# Nanobody design against sporulation protein YqfC

The target is sporulation protein YqfC, from the Terrabacteria group.

Target sequence: MKMIDKIKNYIYDPKMSVHIYKNKVNIVNYVEIEHFDSNKVIVSTDDGNITVEGKNLVVSKLLGNEILISGDIKQIELR

Starting nanobody, numbered sequentially along the chain: EVQLVESGGGLVQPGGSLRLSCAASGGTSDSNVMGWFRQAPGKEREFVAAINEKDGSTAYADSVKGRFTISADNSKNTAYLQMNSLKPEDTAVYYCAKILKYGNYDWGQGTLVTVSS

All structures and binding effects described here are predicted by computer, not measured at the bench.

## CDR3 and CDR2 contacts

Q: The nanobody's Tyr105, in CDR3, packs against target Leu63 and Gly64 and hydrogen-bonds to the Gly64 backbone. What does the mutation Tyr105Ser do?

A: It is predicted to weaken binding greatly. No reliable complex emerges, perhaps because serine is too short to supply either contact. The starting design remains the incumbent.

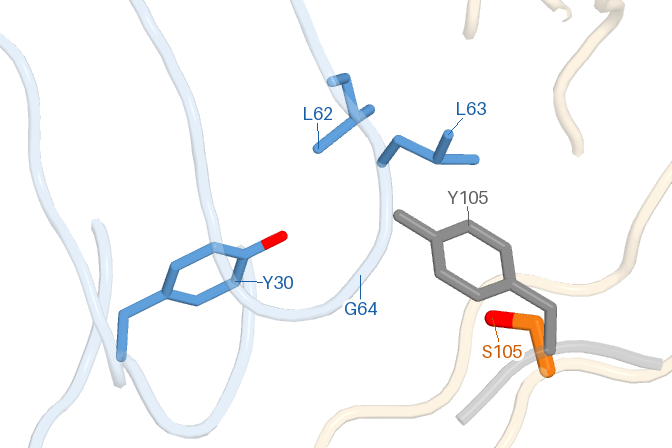
Tyr105Ser laid onto the earlier pose near Leu63 and Gly64, with the old side chain gray, the new one orange and target residues blue. In every panel, a dashed line is a polar contact in that particular model; some don't hold up in repeat predictions, and the text doesn't count them.

Q: CDR2's Thr58 forms a backbone-to-backbone hydrogen bond with target Phe36. How does Thr58Ala fare?

A: It ranks better and becomes the incumbent. The bond persists, as it needs no side chain, but the contacts do not explain the gain.

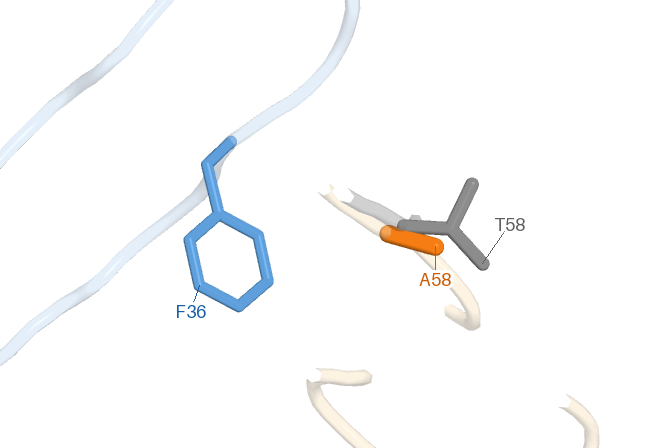
Thr58Ala beside target Phe36.

Q: Asn52, also in CDR2, hydrogen-bonds to the backbone of target Glu34. What follows from Asn52Met?

A: Predicted affinity is about the same, so the incumbent stays. Methionine packs against target Glu34, His35 and Phe36, possibly offsetting the loss of asparagine's bond, of hydrogen bonds from nanobody Asp55 and Ala58, and of Ala59's contact with target Val59.

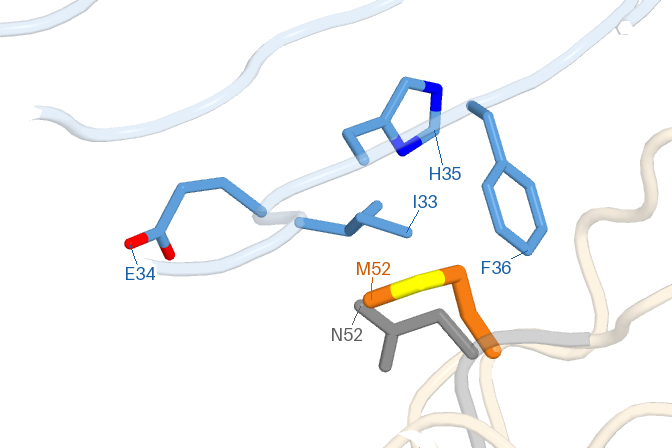
Asn52Met beside target Glu34, His35 and Phe36.

Q: Gly103 in CDR3 only grazes target Gly64 and Asn65. What is the effect of Gly103Leu?

A: It is expected to reduce affinity sharply and is dropped. The binding arrangement becomes uncertain; the loop may depend on glycine's flexibility.

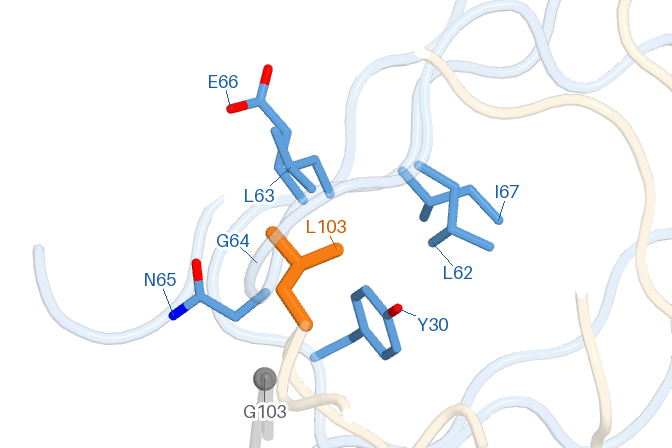
Gly103Leu laid onto the earlier pose near target Gly64 and Asn65.

Q: What about Gly103Lys at the same lightly contacting position?

A: This too ranks far worse than the incumbent. Lysine just brushes target Asn65, and nanobody Lys101 loses its salt bridge to target Glu32, suggesting a disturbed loop.

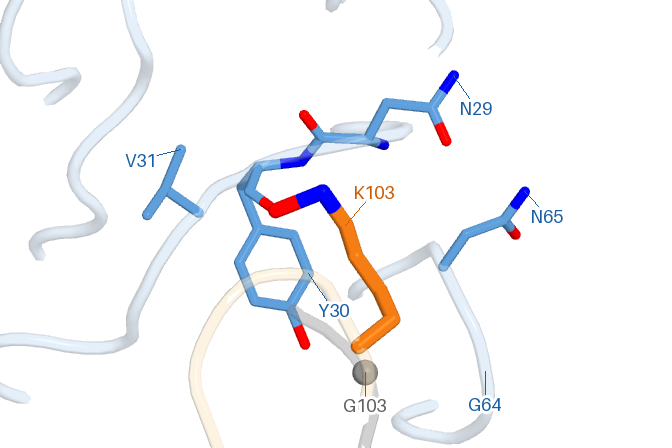
Gly103Lys near target Gly64 and Asn65.

Q: Tyr105Met replaces the ring lying against target Leu63 and Gly64 with a flexible hydrophobic chain. What happens?

A: Predicted affinity is much lower, and tyrosine stays. No dependable pose is found, so hydrophobicity alone seems insufficient.

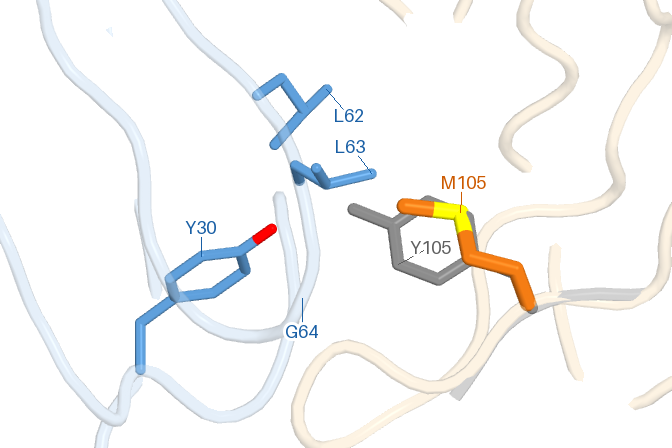
Tyr105Met laid onto the earlier pose near target Leu63 and Gly64.

Q: CDR3's Tyr102 packs against target Val31, shares a backbone hydrogen bond with it, and hydrogen-bonds to target Asp46. How does Tyr102His fare together with Tyr105Phe, at the Leu63 and Gly64 contact?

A: The pair is predicted to diminish binding greatly and is discarded. The complex cannot be modelled with confidence. Both tyrosine hydroxyls are gone, but neither mutation can be blamed individually.

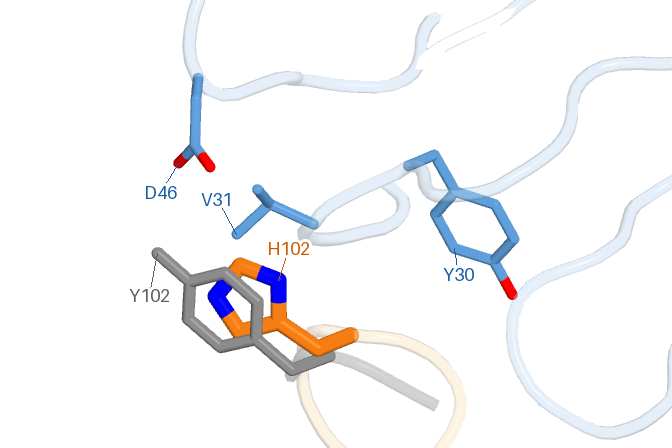
Tyr102His laid onto the earlier pose near target Val31 and Asp46.

Q: Tyr105Ile puts a branched side chain beside target Leu63 and Gly64. How does it compare with the incumbent?

A: It ranks far worse and is set aside. Again the pose is unresolved, plausibly because isoleucine has neither tyrosine's reach nor its hydrogen-bonding group.

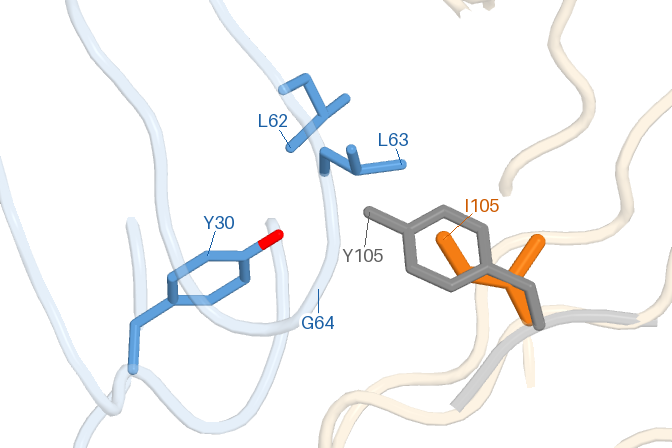
Tyr105Ile laid onto the earlier pose near target Leu63 and Gly64.

Q: Asp55 in CDR2 hydrogen-bonds to target His35. What does Asp55Ser do?

A: A large drop in affinity is predicted, so aspartate stays. There is no trustworthy pose. The shorter, uncharged serine may miss His35 or support the CDR2 turn less well.

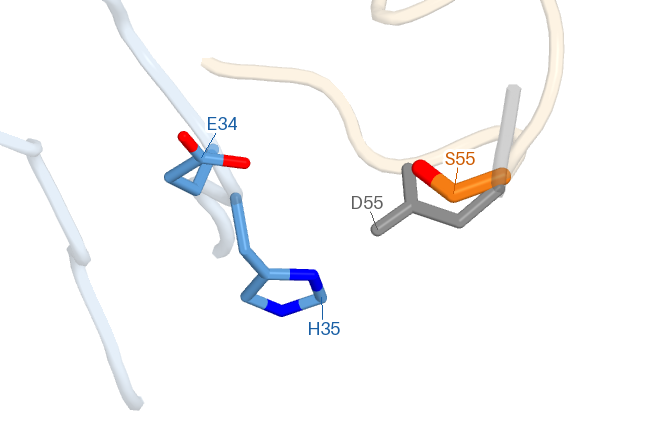
Asp55Ser laid onto the earlier pose near target Glu34 and His35.

Q: Tyr102Asn changes the residue that meets target Val31 and Asp46. What is the outcome?

A: It is expected to reduce affinity severely and is not kept. The placement of the nanobody becomes uncertain, perhaps because a small amide cannot cover Val31 as the ring does.

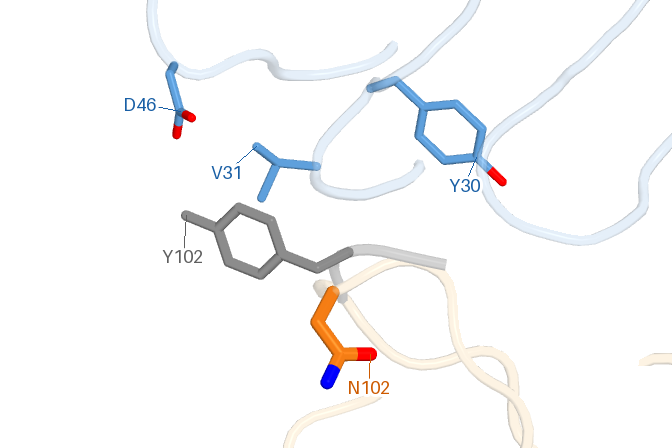
Tyr102Asn laid onto the earlier pose near target Val31 and Asp46.

## Around target Phe36 and the Gly64 loop

Q: CDR2's Ala50 rests against target Phe36. How does Ala50Met change things?

A: It is predicted to strengthen binding and becomes the incumbent. Methionine reaches target Ile33, Phe36 and Leu62, and nanobody Asn52 now packs against Phe36. Filling this hydrophobic patch apparently outweighs the hydrogen bonds lost from nanobody Asn52, Asp55 and Ser57.

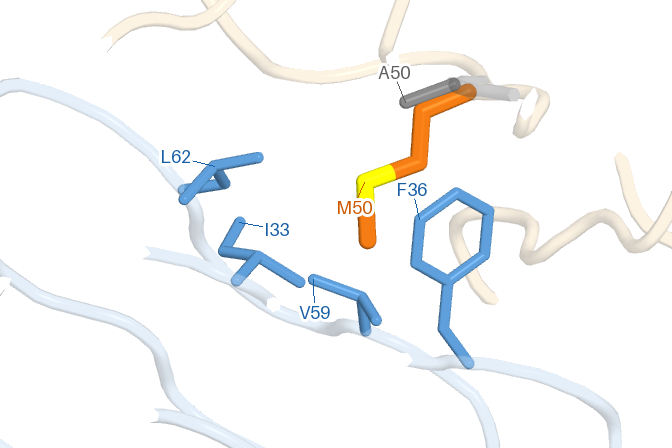
Ala50Met among target Ile33, Phe36, Val59 and Leu62.

Q: In this incumbent, Tyr105 retains its contacts with target Leu63 and Gly64. What does Tyr105Arg do?

A: It ranks worse and is dropped. Arginine hydrogen-bonds to the backbone of target Leu62 and Gly64, but tyrosine's packing disappears, as does nanobody Trp107's contact with Leu63. Polar contacts seem unable to replace the ring.

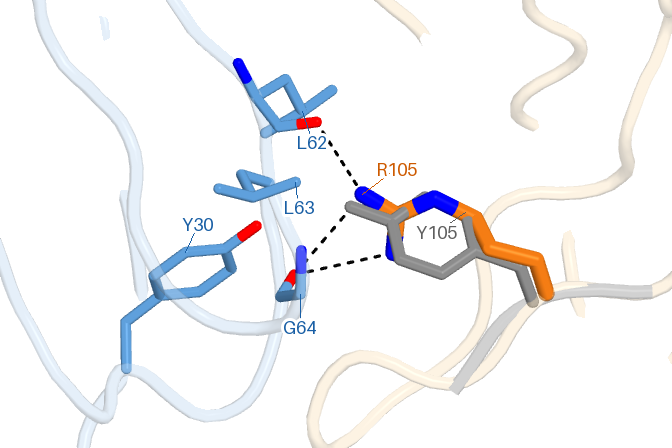
Tyr105Arg beside target Leu62, Leu63 and Gly64.

Q: Gly103Ser adds a small polar side chain where glycine skims target Gly64 and Asn65. How does it fare?

A: Predicted affinity is lower, so glycine stays. Serine bonds to the Gly64 backbone and packs against Asn65. Nanobody Phe37 and Arg45 gain contact with target Leu63, and Ser57 regains its bond to target Phe36. However, Tyr105 loses both its packing and its hydrogen bond at Gly64, which may cost more.

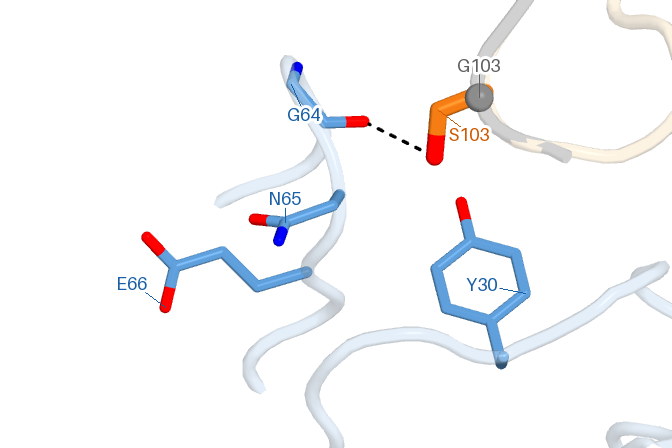
Gly103Ser beside target Gly64 and Asn65.

Q: The nanobody's Ala58 now lies only lightly against target Phe36, Asp37 and Ser38. What follows from Ala58Ser?

A: It ranks about level with the incumbent, which is retained. Serine makes only glancing contact with Phe36 and Asp37, so its hydroxyl probably adds little, although nanobody Ser57 recovers its bond to the Phe36 backbone.

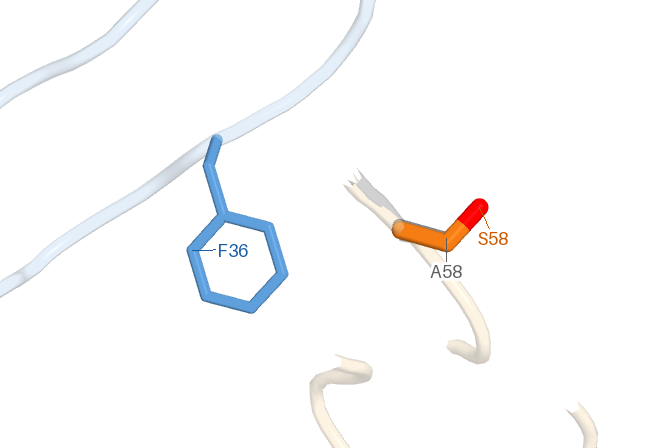
Ala58Ser beside target Phe36.

Q: CDR1's Val33 packs against target Phe36, while CDR2's Ser57 grazes target His35, Phe36 and Asp37. What do Val33Ile and Ser57Gly do together?

A: They are expected to enhance affinity, and both enter the incumbent. The new isoleucine touches the target's own Ile33 as well as Phe36, glycine just brushes Phe36, and nanobody Lys101 loses contact with target Val31. Fuller hydrophobic packing is a plausible reason, but the trial cannot separate the two mutations.

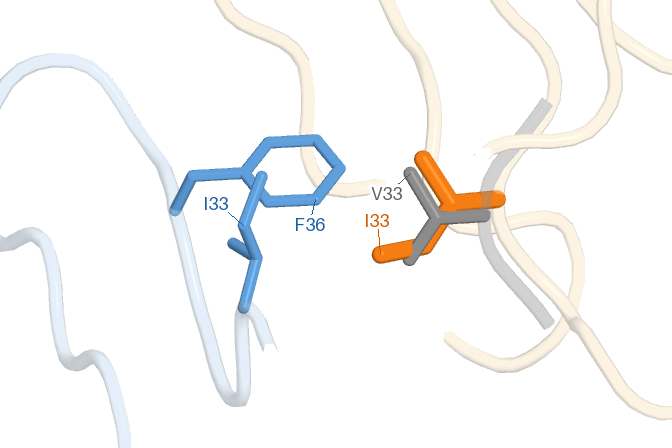
Val33Ile beside target Ile33 and Phe36.

Q: Tyr102 still packs against target Val31 and pairs with its backbone. What is the effect of Tyr102Thr?

A: It is predicted to diminish binding and is not adopted. Threonine keeps the backbone pairing, adds hydrogen bonds to the backbone of target Tyr30 and Val31, and touches Asn65. The packing on Val31 is lost, and may matter more.

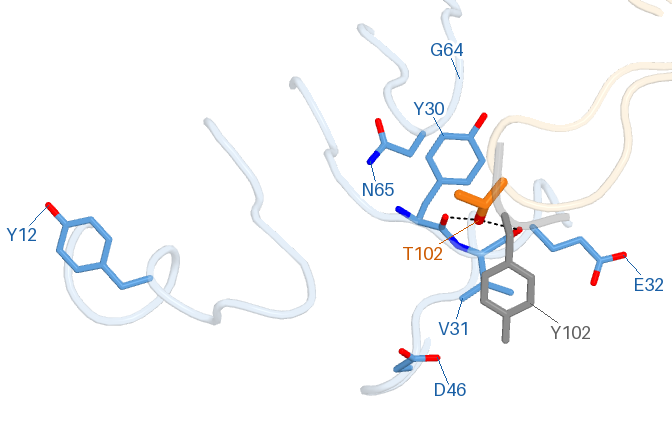
Tyr102Thr near target Tyr30, Val31 and Asn65.

Q: Gly103Phe places an aromatic ring where glycine makes faint contact with target Gly64 and Asn65. How does it rank?

A: It ranks worse, leaving the incumbent unchanged. The ring packs against target Asn29, Tyr30, Gly64 and Asn65. Nanobody Phe37 and Arg45 reach target Leu63, and Lys65 bonds to the backbone of target Leu57. Yet Tyr105 again loses its hold on Gly64, suggesting that side chains at 103, small or large, unsettle CDR3.

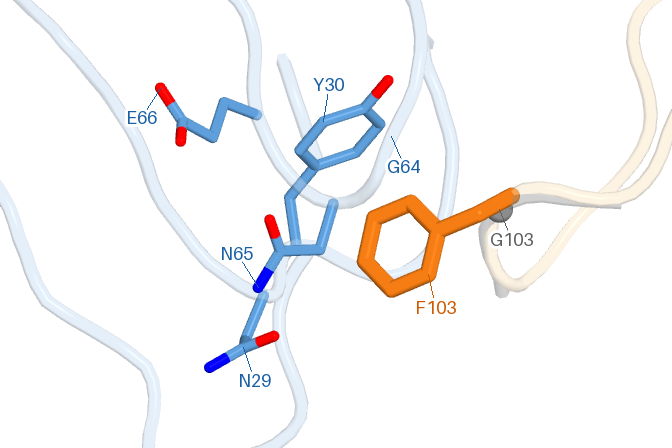
Gly103Phe beside target Asn29, Tyr30, Gly64 and Asn65.

## What this target wants from a binder

The best design carries Val33Ile, Ala50Met, Ser57Gly and Thr58Ala. It ranks far better than the start, and its interface is modelled with confidence.

Final sequence: EVQLVESGGGLVQPGGSLRLSCAASGGTSDSNIMGWFRQAPGKEREFVAMINEKDGGAAYADSVKGRFTISADNSKNTAYLQMNSLKPEDTAVYYCAKILKYGNYDWGQGTLVTVSS

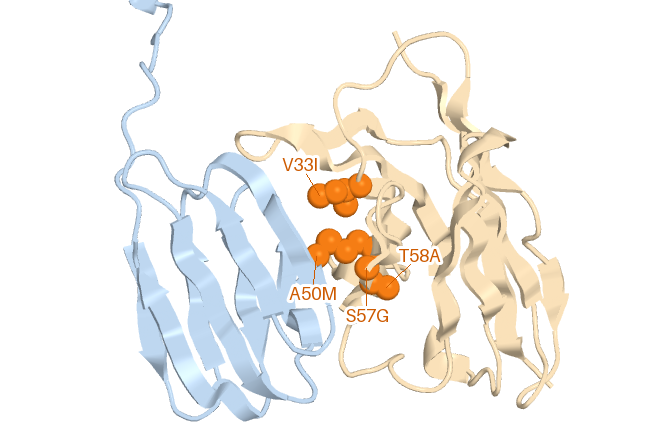
The final complex, with the target pale blue, the nanobody pale orange and side chains that differ from the start as orange spheres.

The predictions favor hydrophobic coverage of target Ile33, Phe36 and Leu62. Methionine at nanobody position 50 spans all three, joined at Phe36 by nanobody Ile33, Asn52 and Ala59. Alanine or serine suits position 58, while glycine at 57 is supported only alongside Val33Ile.

The framework contributes too, although these positions are untested. Its Phe37, Phe47 and Trp107 together cover target Val59, Leu62 and Leu63, Tyr60 pairs with the Val59 backbone, and Lys65 rests against Val58.

In CDR3, where Lys101 meets target Glu32, the predictions favor tyrosine at 102 against target Val31, tyrosine at 105 against Leu63 and Gly64, and glycine at 103. They argue against adding a side chain at 103, trading either tyrosine's ring for extra hydrogen bonds, or shortening CDR2's Asp55 to serine, though its bond to target His35 is absent from the best design.